# Binding TsaE with a minibinder

The target was the tRNA threonylcarbamoyladenosine biosynthesis protein TsaE from an unclassified Nitrospira.

Target sequence: MKPFPDHMATAQTQSWTLTLRSSSHTEEFGSTIGRHLQKGDFIALVGELGAGKTTFVRGVALGTGFDPHVVSSPTFTFIQEYAGPLMLAHVDLYRLEKAGELADTGLAEYLDGDFVVLIEWAERLPASWMPNDYLSIQFSYAKKNTRRVNVQAFGPRSSGLLHALTSDAR

Starting binder: GWRMRSGNQVVEIDDEGNILTFRYTFYPDEDQEIEYVTTADLGELSPEEIEAFYDRLLEFLEERGFSPEEIEAVREALESQ

Co-folded model of the target and the binder:
């Protein structure tokens, strides 16, 4: 689909809604996204406990060439690095109680563009910490034990990423 | 505000005539929905820039397959702002 005249747009958003029918499907979805990532990409993962966020992160790790079997949510430690051709920072803010605690987590060190950042429980991140360019992925339970995923892109890099991801589906 | 649908495409103008939105929804299969939403804030533009925007918008809509009647409806809505 050709975009509205770009030079006159003040905002452009794309959303992609998917029904995921199994954990294997969620992992495959993550792997597809992982194959398109580059350093500096930021993915905000939003959704209830057990809705598929960690399974998605395993998929991303697989897609970037990292062993998915070592992936688990760093709920206690807040941040886990996965070192490879792309450096991944897997963040879990489930236990974050106050925004003031963020400085103590070390998160700021990962926001300078050298890492791909994947944040579980991103709704706990204050707006002042959100980058201008990011992908938001909301996971929710749906009928018949499936999951609904809504992907939204913010900023020019993430919008281009989402456009590339959806071009093969056309 | 003003709104018009042409198939799976929607053009909207807010109540003040300042925000124009183009929305396109695409369904690759039964499990997927892709939506593009583009907005233009015309409130910061000069009258000359707004006129140029209108011309390019109507050309864009024509390329998107809007009928001559639909193009005229959009033109009338834009001119009523």
């Amino acid at each position: 689909m050709k975009p509205f005249p770009d030079h006159m747009a003040t905002a452009q958003t794309q959303s992609w809604t998917l029904t995921l029918r199994s954990s294997s499907h969620t992992e495959e979805f993550g792997s597809t996204i992982g194959r398109h990532l580059q350093k500096g990409d930021f993915i905000a993962l939003v959704g209830e406990l057990g809705a598929g966020k960690t399974t998605f992160v395993r998929g991303v790790a697989l897609g970037t060439g990292f062993d998915p079997h070592v992936v688990s949510s760093p709920t206690f430690t807040f941040i886990q690095e996965y070192a490879g051709p792309l450096m991944l920072a897997h963040v879990d803010l489930y236990r974050l109680e106050k925004a003031g605690e963020l400085a103590d987590t070390g998160l700021a060190e990962y926001l300078d563009g050298d890492f791909v950042v994947l944040i579980e429980w991103a709704e706990r991140l204050p707006a002042s910490w959100m980058p201008n360019d990011y992908l938001s992925i909301q996971f929710s339970y749906a009928k018949k034990n499936t999951r609904r995923v809504n992907v939204q892109a913010f900023g020019p890099r993430s919008s281009g990423l989402l456009h590339a991801l959806t071009s093969d589906a056309r | 505000g003003w709104r018009m649908r042409s198939g799976n495409q929607v053009v909207e103008i807010d109540d003040e005539g300042n925000i124009l939105t183009f929305r396109y929804t695409f369904y690759p299969d039964e499990d997927q929905e892709i939506e593009y939403v583009t907005t233009a804030d015309l409130g910061e533009l000069s009258p000359e820039e707004i006129e140029a925007f209108y011309d390019r918008l109507l050309e864009f809509l024509e390329e998107r397959g809007f009928s001559p009647e639909e193009i005229e409806a959009v033109r009338e809505a834009l001119e009523s702002q």

All structures, and all judgments of whether a change strengthened, weakened or preserved binding, were computed rather than measured.

## The pairing strand and its neighbours

Round 1 made the change I34E in the binder's fourth strand, where I34 rested against target Q14, W16 and T166. This variant was predicted to bind less tightly than the running best, here the starting design. No reliable bound structure emerged. A carboxylate is costly to remove from water and was probably a poor substitute for isoleucine beside the tryptophan ring.

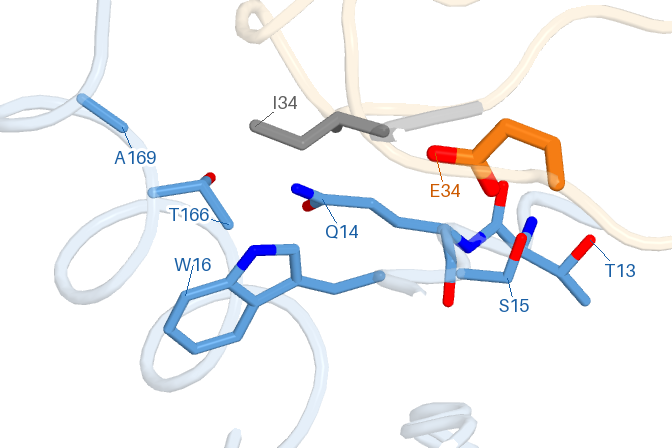
I34E overlaid on the earlier pose, with the old side chain gray, the new one orange, and target residues including Q14, W16 and T166 blue. In every panel, a dashed line is a polar contact in that particular model; the text counts only contacts that most of the models share.

Round 2 tried T39V on the same strand, where T39 shared a backbone hydrogen bond with target A11. Predicted binding was worse than that of the running best, and the pose was uncertain. Valine offers the same backbone groups, so that bond did not explain the loss.

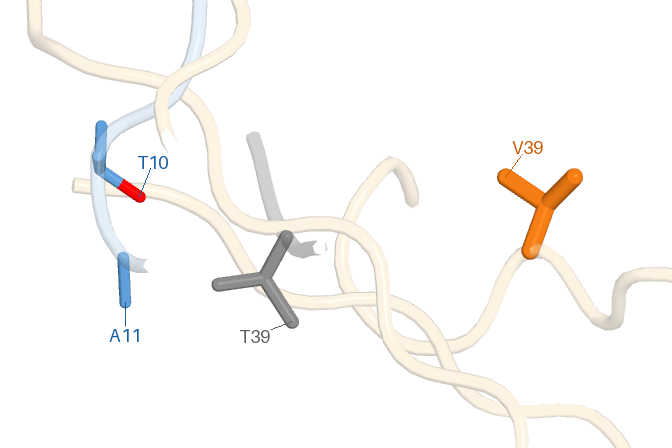
T39V overlaid on the earlier pose near target T10 and A11.

Round 3 combined I34W/R64L. Binder I34 lay against target Q14, W16 and T166, while R64, in the binder's first helix, touched target M1. Computed affinity decreased relative to the running best, with no dependable pose. Tryptophan may have been too bulky, but neither change was tested alone.

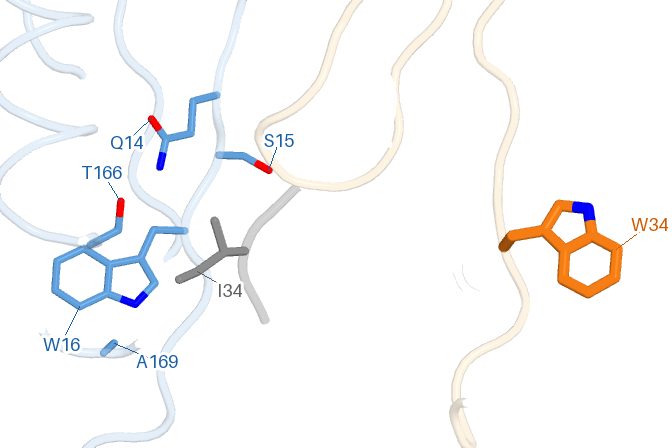
I34W overlaid on the earlier pose near target Q14, W16 and T166.

Round 4 introduced D41N at a strand position with no consistent target contact. Compared with the running best, it produced roughly equivalent predicted binding and was not kept. N41 made a backbone hydrogen bond with target A9, which apparently added little.

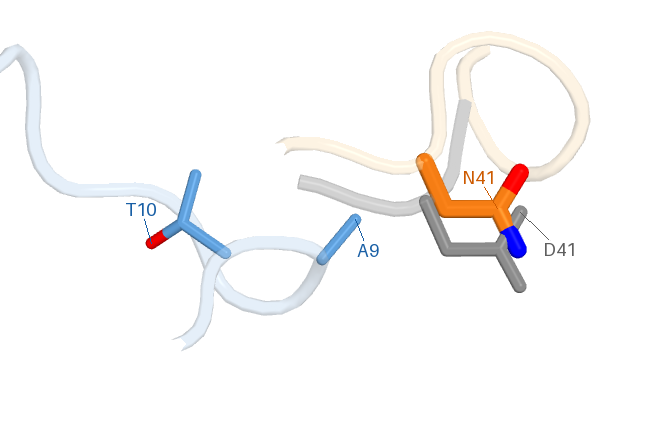
D41N beside target A9 and T10.

Round 5 tested Y36D in the middle of the strand. Y36 had hydrogen-bonded to target Q14 and R170 and also leaned on Q14. The variant was predicted to bind less tightly than the running best and could not be placed reliably. In this background, the short aspartate apparently failed to make up for the tyrosine's contacts.

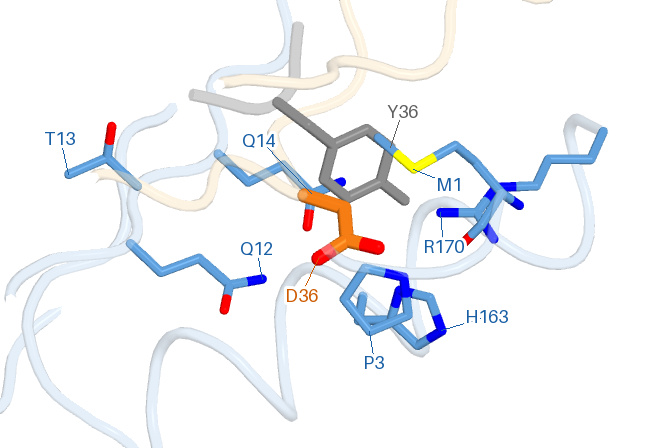
Y36D overlaid on the earlier pose near target Q14, H163 and R170.

Round 6 tried Y36D/R56W, replacing the same tyrosine along with a helix arginine that only grazed target P5. Modelled binding was worse than that of the running best, again without a trustworthy pose. Adding a large aromatic group to the helix therefore did not rescue Y36D.

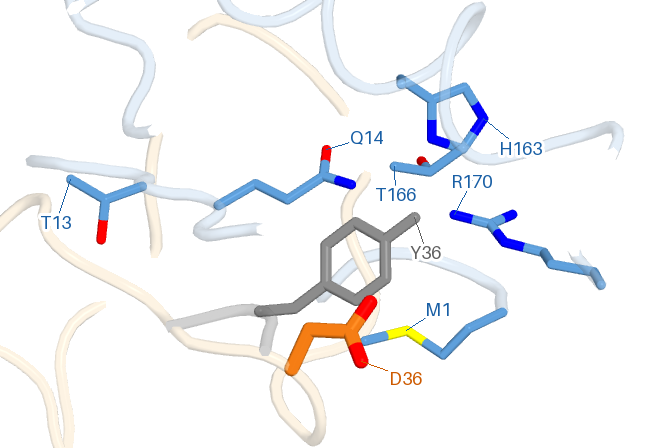
Y36D overlaid on the earlier pose near target T13, Q14 and R170.

## The flanking helix and loop

Round 7 made F60Y in the binder's first helix, where F60 nestled against target P3, F4 and P5. Predicted affinity fell below that of the running best, and the bound arrangement was unresolved. The added hydroxyl may have lacked a hydrogen-bond partner among these nonpolar rings.

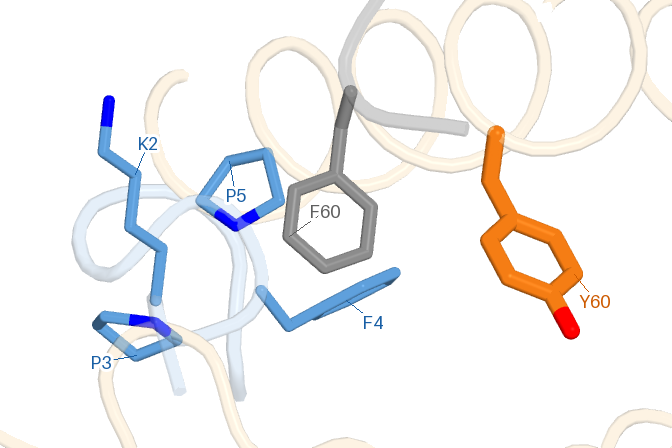
F60Y overlaid on the earlier pose near target P3, F4 and P5.

Round 8 placed P28F in the loop before the fourth strand, where P28 touched A169 on a target helix. Compared with the running best, it produced looser predicted binding and no reliable pose. Proline restricts backbone shape, so phenylalanine may have relaxed the loop or simply been too large for the site.

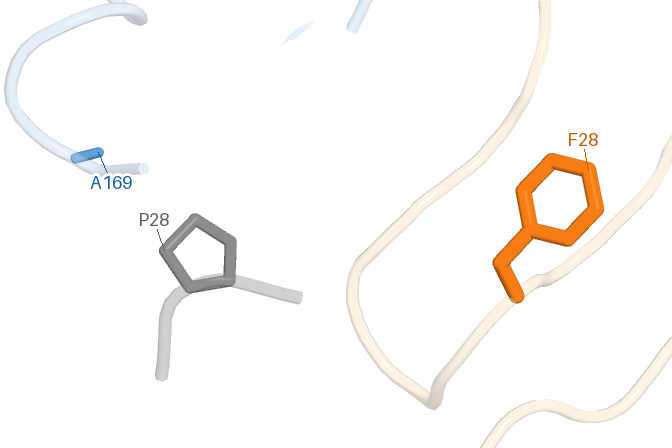
P28F overlaid on the earlier pose beside target A169.

## Around the target's N-terminal segment

Round 9 tested T38V at a strand position that touched target F4. This variant was predicted to bind more tightly than the running best and was carried forward. V38 contacted both F4 and A11 of the target, suggesting that a methyl group suited this nonpolar spot better than a hydroxyl. Binder E35 and V37 gained backbone hydrogen bonds with target Q14 and Q12, respectively. Meanwhile, binder L20 and F22 lost contact with target F4, and Y36 stopped leaning on target Q14.

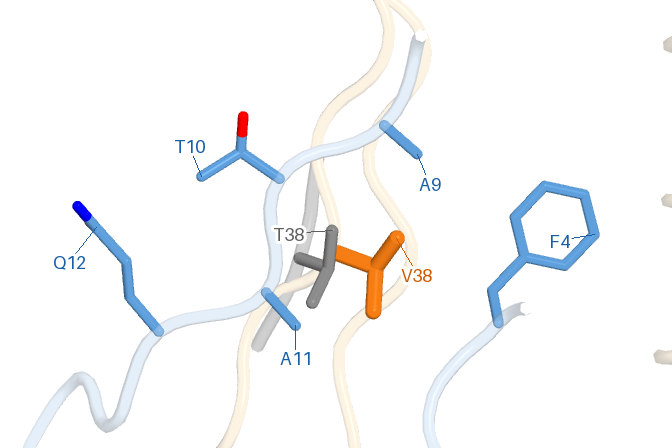
T38V among target F4, A9, A11 and Q12.

Round 10 tried R64S, shortening the helix residue that lay against target M1. Predicted binding was on par with that of the running best, and the change was not kept. S64 had no lasting target contact, while binder F53 gained one with target M8. The arginine's contact seemed dispensable in this design.

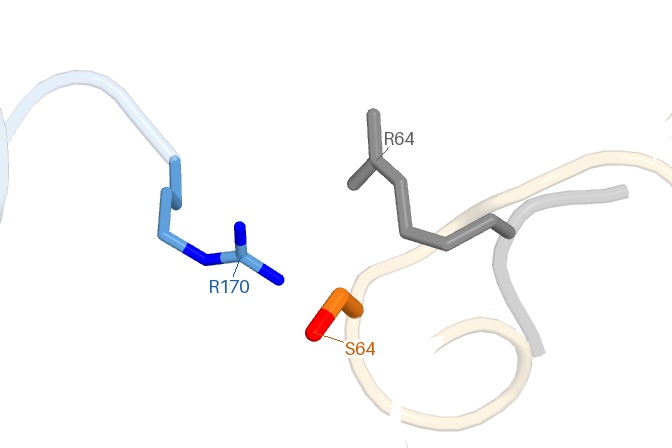
R64S near target R170, with the old binder overlaid on the new pose.

Round 11 made T39A, where T39 now shared a backbone hydrogen bond with target T10. Computed affinity decreased relative to the running best. A39 bonded to the backbones of target T10 and A11, but binder E35 lost its contacts with target Q14, and V37 switched its backbone partner from target Q12 to T13. Since valine had also fared worse, the threonine hydroxyl may have mattered, although no target contact showed how.

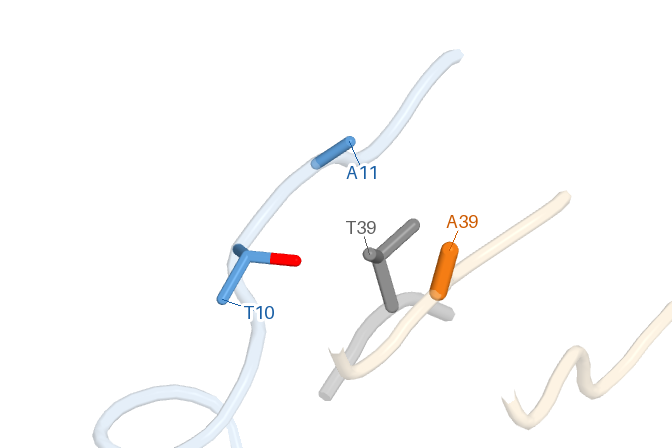
T39A beside target T10 and A11.

Round 12 introduced A52E at a helix position with no regular target partner. Compared with the running best, it produced tighter predicted binding and was kept alongside T38V. Binder E52, E49 and F53 all gained contact with target M8, and Y36 met target H163. Binder F53 and R56 let go of target D6, as V38 did of target A11. Glutamate's longer carbon chain may have helped enclose the methionine, since no new salt bridge appeared.

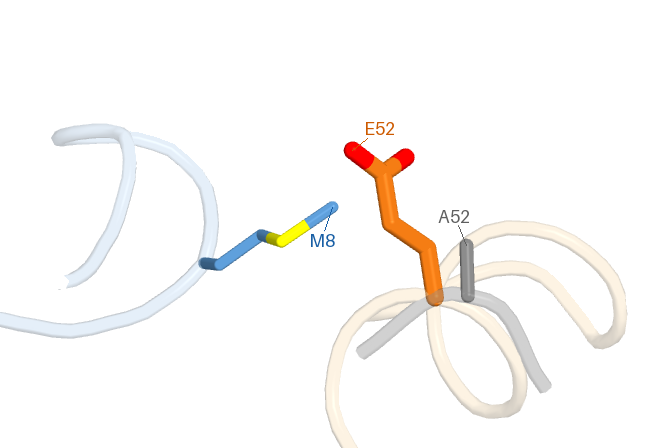
A52E beside target M8, with the old binder overlaid on the new pose.

## The middle of the pairing strand

Round 13 tested E35L. E35 had formed backbone hydrogen bonds with target Q14 and S15 and rested against Q14. The variant was predicted to bind more tightly than the running best and took its place. L35 made the same contacts, which left the gain unexplained.

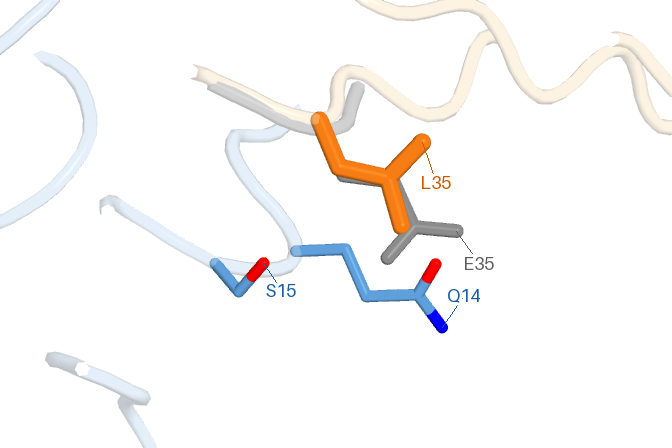
E35L beside target Q14 and S15.

Round 14 applied Y36D to this design, in which Y36 lay against target H163. Predicted binding was far worse than that of the running best, and no reliable pose emerged. With leucine next door, aspartate apparently could not compensate for the lost aromatic contact.

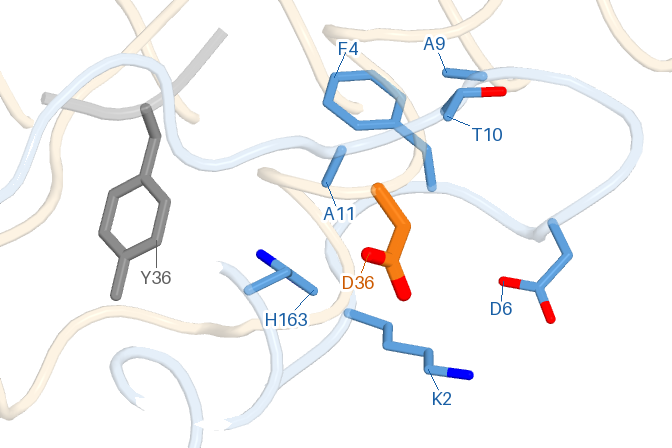
Y36D overlaid on the earlier pose, with target residues including F4, A11 and H163.

Round 15 combined L35E/Y36D. L35 had paired with the backbones of target Q14 and S15 and touched Q14, while Y36 met target H163. Predicted affinity increased over that of the running best, and both changes were kept. E35 retained the backbone bonds, and D36 formed a hydrogen bond with target T13 and a salt bridge with target R170. Binder I34 also reached that arginine, and binder F22 and V38 reached target M1.

The salt bridge plausibly helped, but it depended on context. This variant differed from that of round 14 only in having E35. Yet E35 had also been present in round 5, so D36 apparently needed T38V, A52E or both as well.

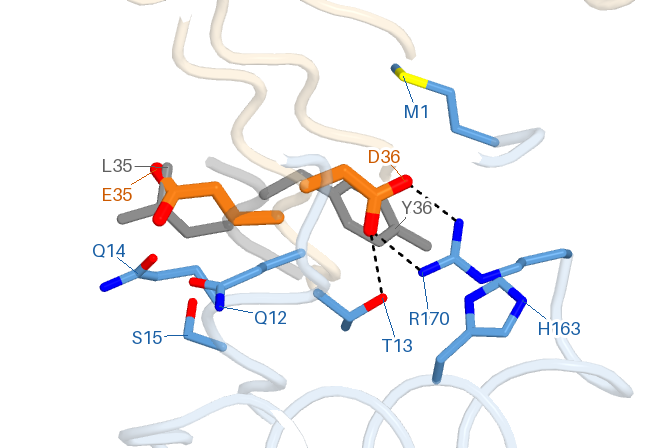
L35E/Y36D among target T13, Q14, S15 and R170.

## The ends of the strand and helix

Round 16 tried A40Y/R64D. On the strand, A40 touched target A9, while on the helix, R64 now only brushed target R170. Compared with the running best, the pair produced far looser predicted binding. Y40 contacted target F4, D6, M8 and A9 and hydrogen-bonded to the F4 backbone, whereas D64 scarcely reached target M1 and K2. Binder V38 traded target M1 and F4 for P3 and A9, and F22 lost target M1. The tyrosine may have displaced useful packing, though its effect could not be separated from that of R64D.

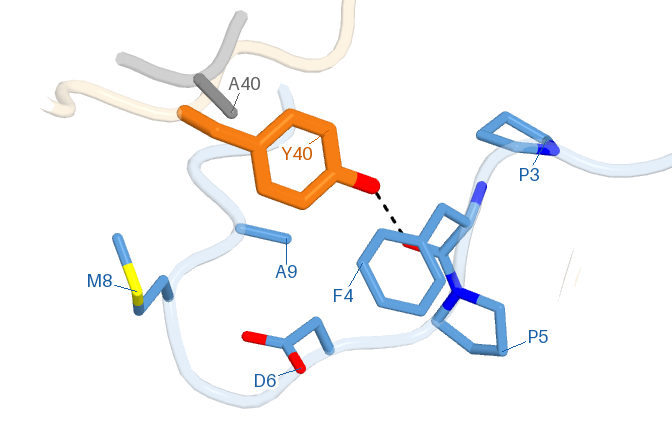
A40Y among target F4, D6, M8 and A9.

Round 17 made R64M, again replacing the arginine that skimmed target R170. This variant was predicted to bind less tightly than the running best. M64 found no consistent partner. Binder F22 and V38 lost target M1, and I34 lost target R170, although E35 gained a hydrogen bond to target S15 and F60 touched target P3. As serine had been tolerated in an earlier background, the loss may have come from these indirect shifts more than from a need for arginine.

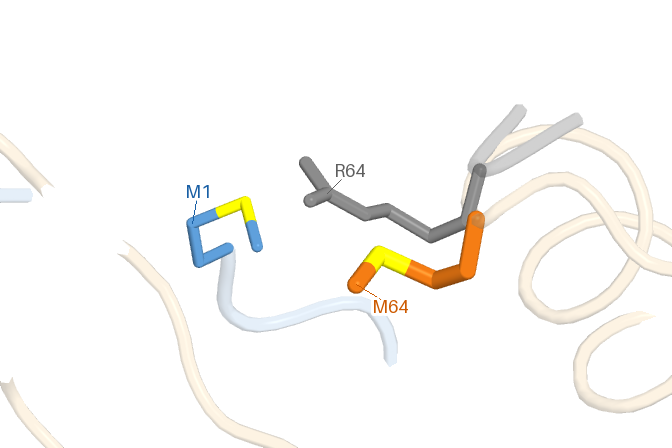
R64M near target M1, with the old binder overlaid on the new pose.

## The whole interface

The best design overall came from round 15. It differed from the start by Y36D/T38V/A52E and was predicted to bind far better, with a confidently modelled interface.

Final binder: GWRMRSGNQVVEIDDEGNILTFRYTFYPDEDQEIEDVVTADLGELSPEEIEEFYDRLLEFLEERGFSPEEIEAVREALESQ

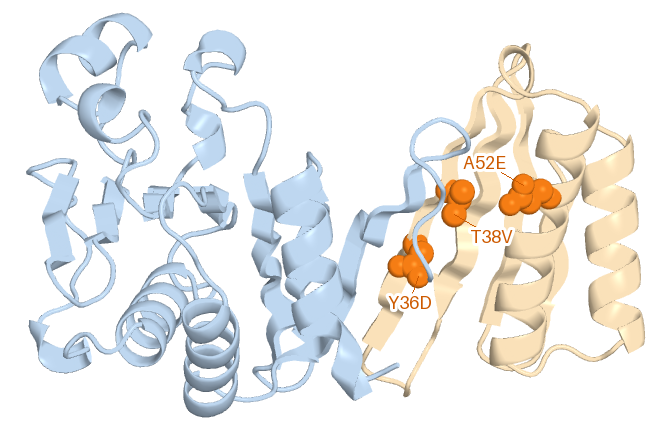
The final complex, with the target pale blue, the binder pale orange and side chains differing from the start as orange spheres.

The predictions favored a binder strand paired with the target's first strand, with binder D31, E33, E35, V37 and T39 making backbone hydrogen bonds along target T10 to T19. Binder D31 also formed a salt bridge with target R21. Along this strand, the preferred side chains were isoleucine at 34 against target W16, valine at 38 against target F4, and threonine at 39. Aspartate at 36, facing target R170, was favored only in the design that also carried E35, V38 and E52. In the other backgrounds tested, tyrosine did better.

The predictions also favored a helix covering the target's N-terminal loop, with binder F53, R56 and L57 on target F4, binder E52 and F53 on target M8, and binder F60 on target M1. They disfavored a negative charge at binder position 34, valine or alanine at 39, phenylalanine at 28, an added hydroxyl at 60 and methionine at 64. Large aromatic side chains at 34 and 40 also looked risky, though each was tested only alongside another change.